The target is a helix-turn-helix DNA binding domain protein from unclassified Caudoviricetes.

Target sequence: MGLVPLPSDDEVVKAWREHGKNNSATARALGVNESTIRKVIVRATGRTPRPYKRLPLAGAQLYGAYLKEGGDCHSVGRLARRYGVKPQSVRAALRRYLDRVDPVN

Starting antibody Fv, numbered sequentially along each chain: VH: EVQLVESGGGLVQPGGSLRLSCAASGFIFSLYDMNWVRQAPGKGLEWVGQIDITAQGGTTHYAESVKGRFTISRDDSKNSLYLQMNSLKTEDTAVYYCARYYPFDNGLDYWGQGTTVTVSS VL: DIVMTQTPLSLSVTPGQPASISCKSSQSLDTEYVDGVLNWVLQKPGQSPQRLIYEISNRSSGVPDRFSGSGSGTDFTLKISRVEAEDVGVYYCMQFLNSITFGQGTKLEIK

Backbone model:
Amino acid sequence: MGLVPLPSDDEVVKAWREHGKNNSATARALGVNESTIRKVIVRATGRTPRPYKRLPLAGAQLYGAYLKEGGDCHSVGRLARRYGVKPQSVRAALRRYLDRVDPVN
Amino acid sequence: EVQLVESGGGLVQPGGSLRLSCAASGFIFSLYDMNWVRQAPGKGLEWVGQIDITAQGGTTHYAESVKGRFTISRDDSKNSLYLQMNSLKTEDTAVYYCARYYPFDNGLDYWGQGTTVTVSS
Amino acid sequence: DIVMTQTPLSLSVTPGQPASISCKSSQSLDTEYVDGVLNWVLQKPGQSPQRLIYEISNRSSGVPDRFSGSGSGTDFTLKISRVEAEDVGVYYCMQFLNSITFGQGTKLEIK
């Protein structure tokens, strides 16, 4: 079982284009760290990564929206789509709120 | 410290009934969906059901194997989760765990020590 | 119901050696709106279950960094880089996209 060489810059750029110019998806497809993908894309194309969108709601407002959507994993997804953010960003914001309200966690 | 303590297990004949309790402490109980999970002797884990938080209507969800026979309820003022088991069968013999669902897709993060139900003639 | 299939069902490992457990779901756990609904649970001998990994790859508090989780879609893996005696027990993958279902469990033993 030999070591697998890192992908070439051309392989990374090709995969990146095939995955909607998404650094995270490309990293998963190639089995490498996202930071490696980011460095290669900047080096090879001069293009910066797509900036992260910010949630317009936080705290109790976001939690209220989450409950209104049904209060489950699908609610997180719908909020993420509505605000153009990753589900992980919605979960992180909601967890910060819950940890303030119930700090044992 | 989060604690979940199940009680009410015992020996019961087929067709009988039993009520399990889970006493919760160390967290704000009303903020968490709560679950029952069981484990037959020498077998793996099997989800029994979930009750949602009261803010979501306290809706209950059940595995097909227990629908119509088991009823989950909660009393937020007593920090308690309950499982009413009716029409018990020998295949319901198991250790029954209560488990907290940490919201926002975190899963079952705390489990009690379990209470044993034996259904035997 | 989403069926979770683990391989192997039993694993005997020399201390200090790596271990790898596969978990496959009967349908994708990634939907248009949902990801990360996969946990790993450990039940040590004589103990109740405890959450080991959440959101596919995040270690629970107190879980050593020799444990790592990975995967997406239908294929998920738990790895232990160097097995220790305290790691013995039964490992379950668990999904909660639709209801909750567990894999059959993988019993880890020291040889």

Every structure, gain, loss and neutral effect described here is computed rather than measured.

## Mutant 1

Problem: Binder residues carry H: (heavy) or L: (light); target residues are unprefixed. H:Gln56 touches Leu67 and hydrogen-bonds to the Leu67 and Gly71 backbones. What does swapping H:glutamine 56 to leucine do to the complex's predicted strength?

Solution: It strengthens it, and this mutant becomes the incumbent. Leucine lies against Leu67, Gly70 and Gly71, a patch that probably suits a nonpolar partner. Elsewhere, H:Asn106 gains a hydrogen bond to Arg95.

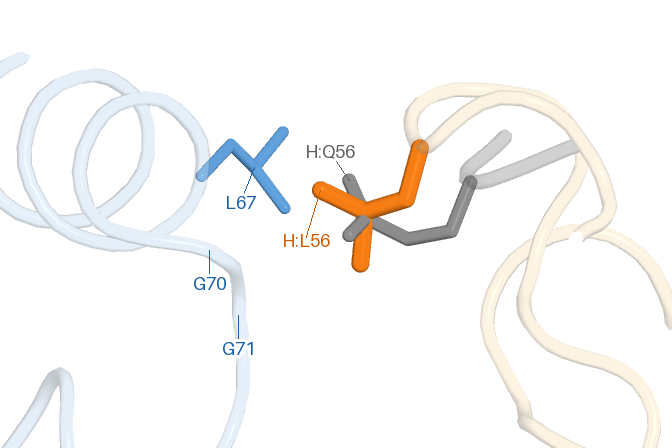
H:glutamine 56 to leucine beside Leu67, Gly70 and Gly71, with the old side chain gray, the new orange and target residues blue. These views use one predicted model apiece and draw its polar contacts as dashes; the discussion ignores those that don't recur across predictions.

## Mutant 2

Problem: H:Leu31 touches Leu98, and L:Asp35 forms a salt bridge with Arg91. Does combining H:leucine 31 to isoleucine with L:aspartate 35 to serine enhance binding?

Solution: No, predicted binding falls. Isoleucine still meets Leu98, while a backbone hydrogen bond to Arg91 replaces the bridge. Neither swap can be blamed individually.

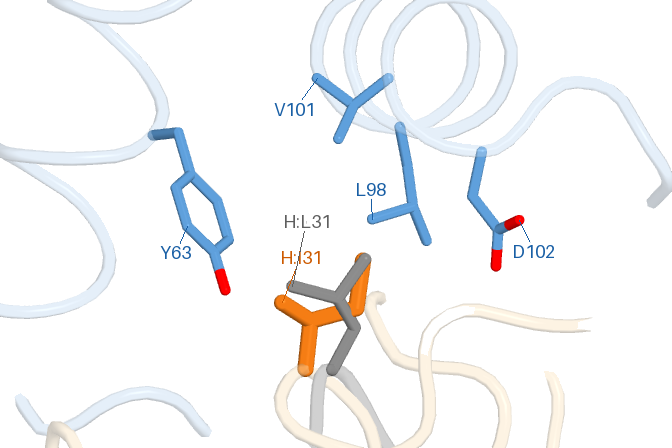
H:leucine 31 to isoleucine near Leu98 and Val101.

## Mutant 3

Problem: H:Asp105 contacts Cys73 and salt-bridges Arg91. True or false: H:aspartate 105 to methionine would cost some binding.

Solution: False; modelled binding is retained, and the incumbent stays. Methionine rests against Cys73, Val76 and Arg91, perhaps offsetting the lost charge pair.

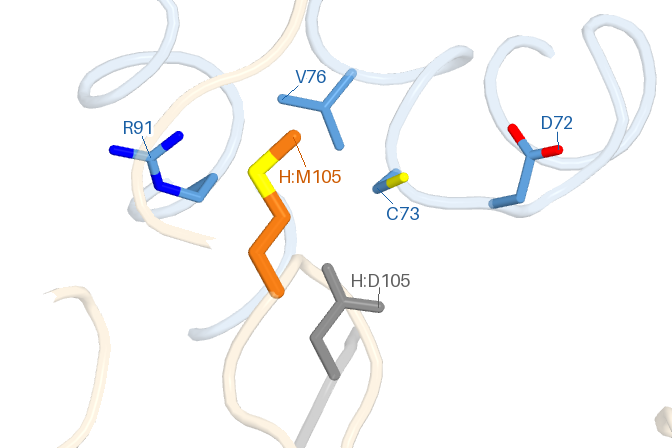
H:aspartate 105 to methionine near Cys73, Val76 and Arg91.

## Mutant 4

Problem: H:Phe104 nestles among Tyr63, Tyr66, Arg91, Leu94, Arg95 and Leu98. Is the interaction likely to be reinforced by H:phenylalanine 104 to valine?

Solution: No, it is predicted to be undermined. Valine loses Tyr63, Tyr66, Leu98 and a backbone hydrogen bond to Arg95. It seems too small for this pocket between helices.

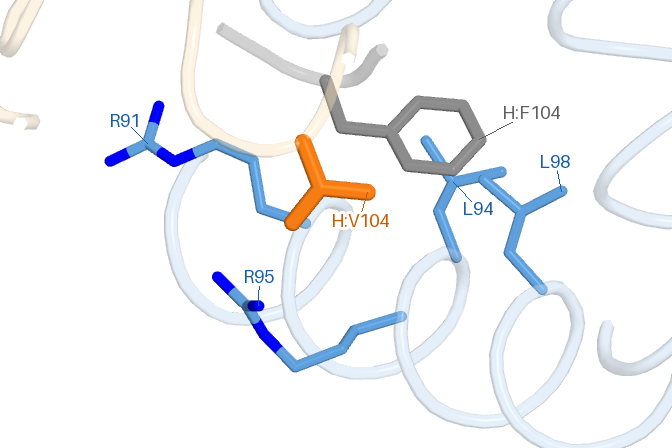
H:phenylalanine 104 to valine near Leu94, Arg95 and Leu98.

## Mutant 5

Problem: H:Leu31 leans on Leu98, and H:Arg100 hydrogen-bonds to Asn105. Does pairing H:leucine 31 to arginine with H:arginine 100 to serine improve binding, or is it a liability?

Solution: It's a large predicted liability, leaving no reliable placement for the antibody. Charge beside Leu98, removal of Asn105's partner, or both could be responsible.

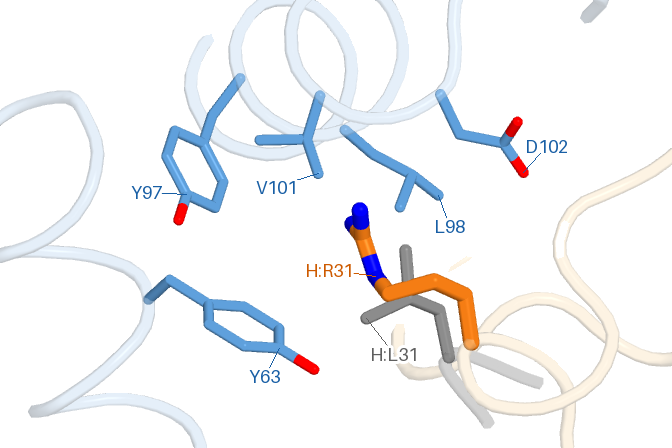
H:leucine 31 to arginine, overlaid on the incumbent's pose near Tyr97 and Leu98.

## Mutant 6

Problem: H:Asn106 hydrogen-bonds to Arg95. What does H:asparagine 106 to aspartate do to the strength of the complex?

Solution: It weakens the modelled complex. Aspartate makes no lasting target contact, so a nearby arginine apparently does not guarantee a salt bridge.

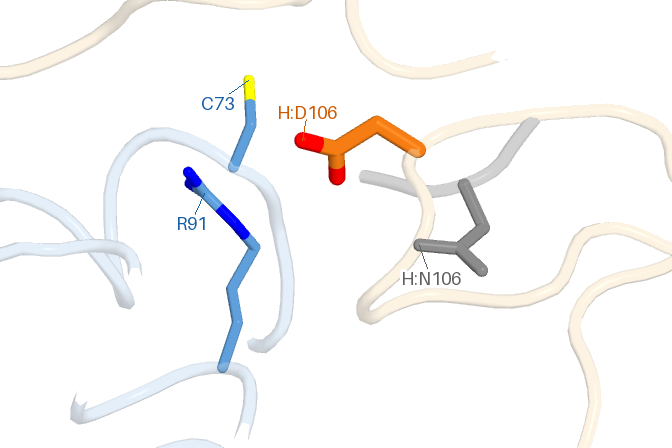
H:asparagine 106 to aspartate, with Cys73 and Arg91.

## Mutant 7

Problem: H:Leu56 covers Leu67, Gly70 and Gly71. Does H:leucine 56 to serine enhance binding?

Solution: No, it reduces predicted binding. Serine only grazes those residues, probably lacking the reach of glutamine or leucine.

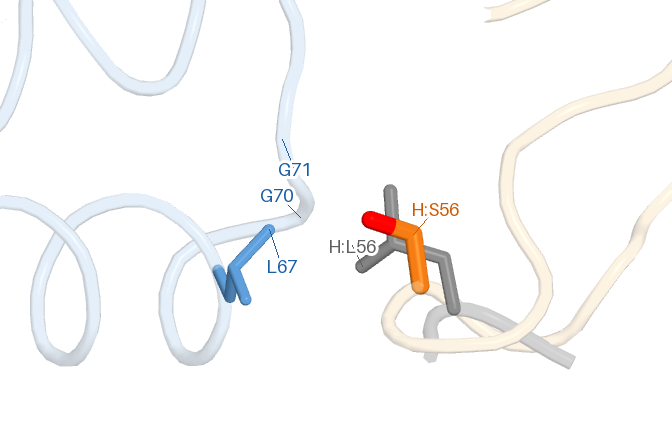
H:leucine 56 to serine beside Leu67, Gly70 and Gly71.

## Mutant 8

Problem: L:Asp35 pairs with Arg91. True or false: L:aspartate 35 to threonine would cost some binding.

Solution: False; computed binding holds, and the incumbent stays. A backbone hydrogen bond to Arg91 replaces the salt bridge, and H:Asn106 releases Arg95. Both lost contacts look dispensable, so their absence alone may not explain mutants 2 and 6.

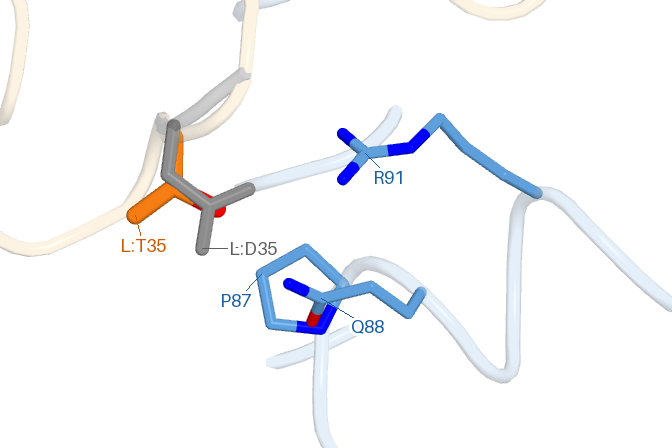
L:aspartate 35 to threonine near Pro87, Gln88 and Arg91.

## Mutant 9

Problem: H:Tyr32 contacts Leu98 and hydrogen-bonds to Asp102 and Asn105; framework residue L:Tyr54 brushes Arg95. Is the interaction likely to be reinforced by H:tyrosine 32 to tryptophan plus L:tyrosine 54 to phenylalanine?

Solution: No, it is predicted to be severely undermined. Tryptophan touches Leu98 and Asn105 without tyrosine's hydrogen bonds, and phenylalanine finds no stable contact. H:Tyr102 loses its bond to Asp99, while H:Asp105 switches from Arg91 to Arg95. Lost hydrogen bonding is a plausible cause, though neither swap is tested alone.

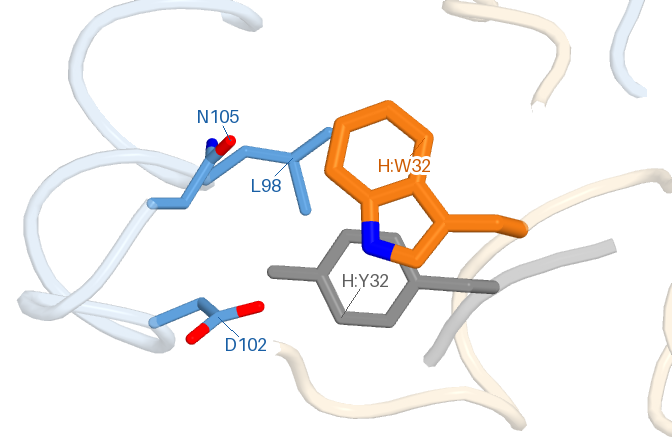
H:tyrosine 32 to tryptophan near Leu98, Asp102 and Asn105.

## Mutant 10

Problem: H:Phe27 skims Asp102 and Val104, while H:Tyr32 bonds to Asp102 and Asn105. Does H:phenylalanine 27 to aspartate with H:tyrosine 32 to histidine improve binding, or is it a liability?

Solution: It's a major computed liability, and no trustworthy binding arrangement emerges. Histidine may fall short of tyrosine's partners, or aspartate may unsettle the CDR-H1 loop.

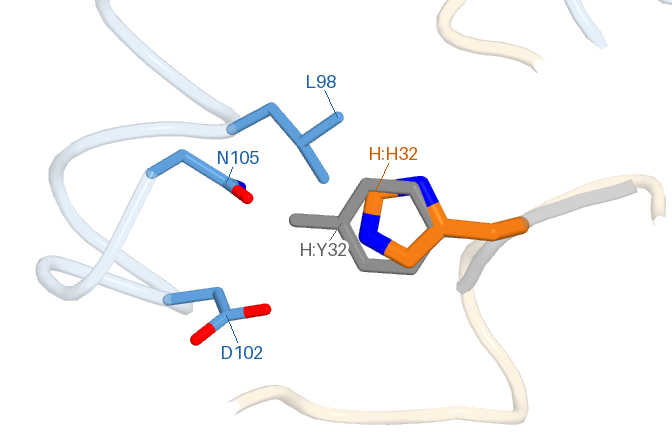
H:tyrosine 32 to histidine near Leu98, Asp102 and Asn105.

## Mutant 11

Problem: H:Pro103, in CDR-H3, rests on Leu98. What does H:proline 103 to isoleucine do to the strength of the complex?

Solution: It greatly weakens the predicted complex, whose geometry becomes uncertain. Proline's rigid ring may shape the loop that positions H:Phe104.

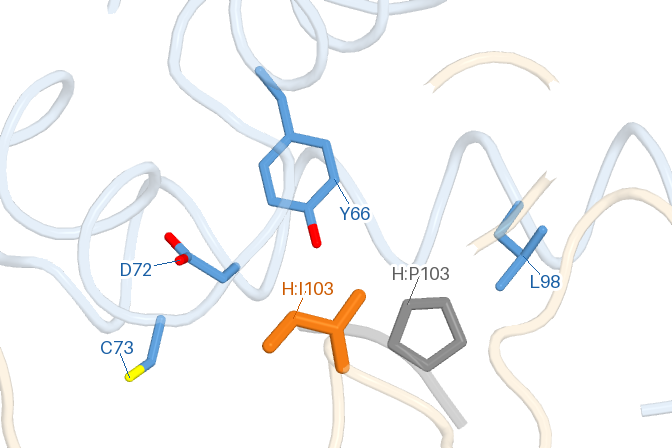
H:proline 103 to isoleucine, overlaid on the incumbent's pose near Tyr66 and Leu98.

## Mutant 12

Problem: L:Tyr54 and L:Asn98 lightly touch Arg95 and His74, respectively. Does L:tyrosine 54 to asparagine with L:asparagine 98 to leucine enhance binding?

Solution: Yes, predicted binding rises, and both swaps join the incumbent. Neither new residue steadily contacts the target. H:Asp105 leaves Cys73 and Arg91 to pair with Arg95, but it does so in mutant 9 too, so the contacts leave this gain unexplained.

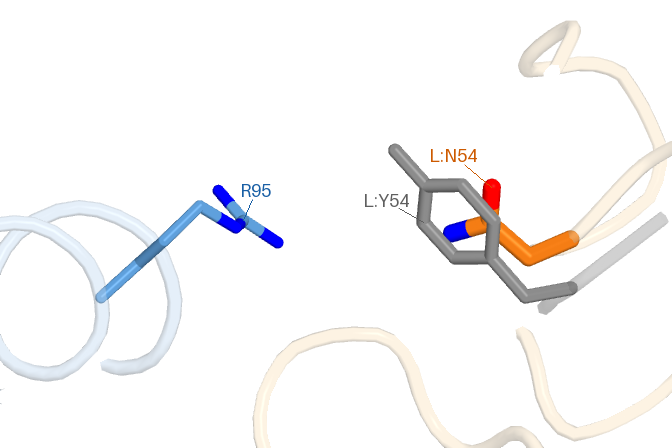
L:tyrosine 54 to asparagine, with Arg95.

## Mutant 13

Problem: H:Asp52, in CDR-H2, has no consistent target partner. True or false: H:aspartate 52 to arginine would cost some binding.

Solution: False; the mutant gains predicted binding and becomes the incumbent. Arginine hydrogen-bonds to the Gly71 backbone, probably because it offers the length and donor groups that aspartate lacks.

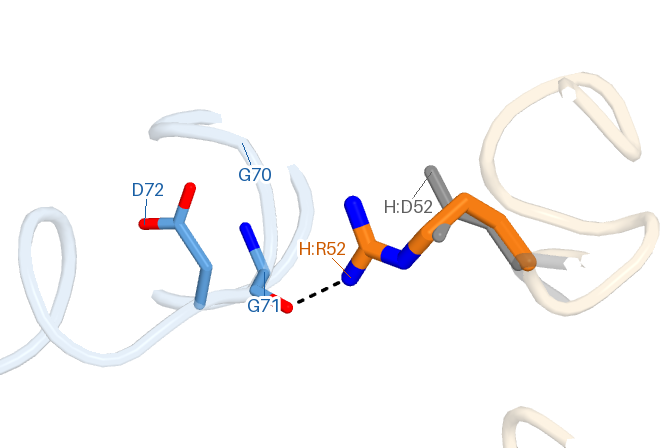
H:aspartate 52 to arginine near Gly70, Gly71 and Asp72.

## Mutant 14

Problem: L:Leu98, in CDR-L3, makes no persistent target contact. Is the interaction likely to be reinforced by L:leucine 98 to asparagine?

Solution: No, it is expected to stay much as it is, and the incumbent keeps leucine. Asparagine merely brushes His74. This reversal suggests that L:Asn54 accounts for mutant 12's gain.

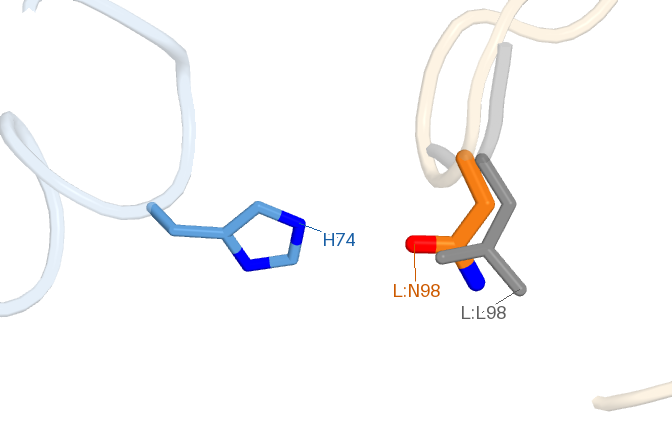
L:leucine 98 to asparagine near His74.

## Mutant 15

Problem: H:Pro103 meets Leu98; L:Tyr33 lies against Gly77 and Arg81, hydrogen-bonding to the latter. Does H:proline 103 to isoleucine with L:tyrosine 33 to glutamine improve binding, or is it a liability?

Solution: It's a severe predicted liability. Isoleucine contacts Tyr66, Asp72 and Cys73 instead of Leu98, while glutamine keeps tyrosine's neighbors but loses the hydrogen bond. Mutant 11 suggests that replacing proline could be enough to cause the drop.

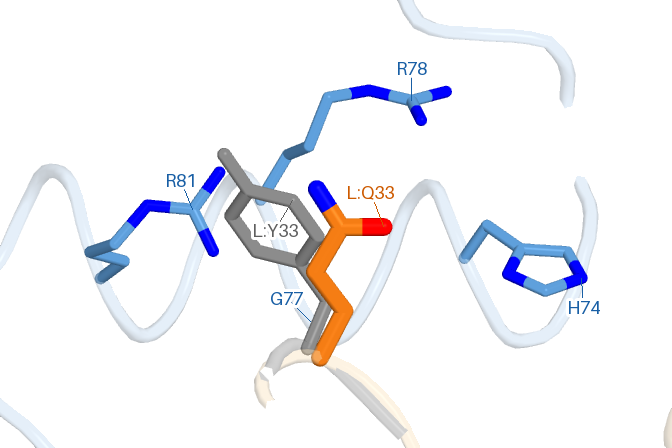
L:tyrosine 33 to glutamine near Gly77 and Arg81.

## What this target wants

The best design is mutant 13, predicted to bind far better than the start. It carries H:Arg52, H:Leu56, L:Asn54 and L:Leu98.

Final sequence: VH: EVQLVESGGGLVQPGGSLRLSCAASGFIFSLYDMNWVRQAPGKGLEWVGQIRITALGGTTHYAESVKGRFTISRDDSKNSLYLQMNSLKTEDTAVYYCARYYPFDNGLDYWGQGTTVTVSS VL: DIVMTQTPLSLSVTPGQPASISCKSSQSLDTEYVDGVLNWVLQKPGQSPQRLINEISNRSSGVPDRFSGSGSGTDFTLKISRVEAEDVGVYYCMQFLLSITFGQGTKLEIK

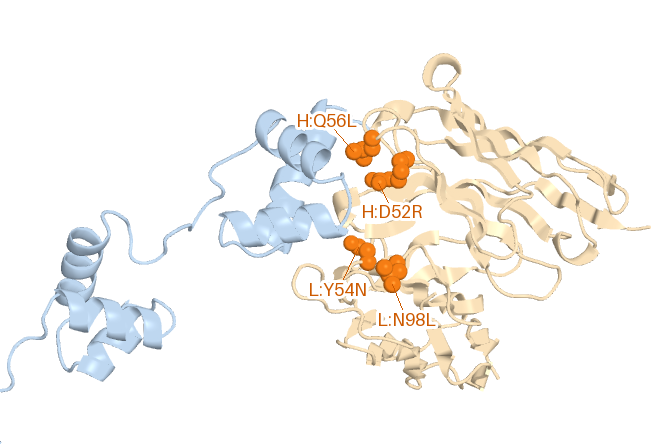
The final complex, with the target pale blue, the binder pale orange and side chains differing from the start as orange spheres.

The predictions favor a large aromatic residue, H:Phe104, among Tyr63, Tyr66, Leu94, Arg95 and Leu98, preceded by rigid H:Pro103. Around Gly71, they favor nonpolar bulk at H:56 and a long hydrogen-bond donor at H:52. Evidence from paired swaps supports keeping H:Leu31, H:Tyr32 and H:Arg100 against the target's C-terminal end, and choosing asparagine at L:54.

Acidic binder residues face Arg81, Arg91 and Arg95, although L:35 and H:105 each tolerate an uncharged replacement. The modelled results argue against shrinking H:56 or H:104, replacing H:Pro103 with isoleucine, or placing aspartate at H:106.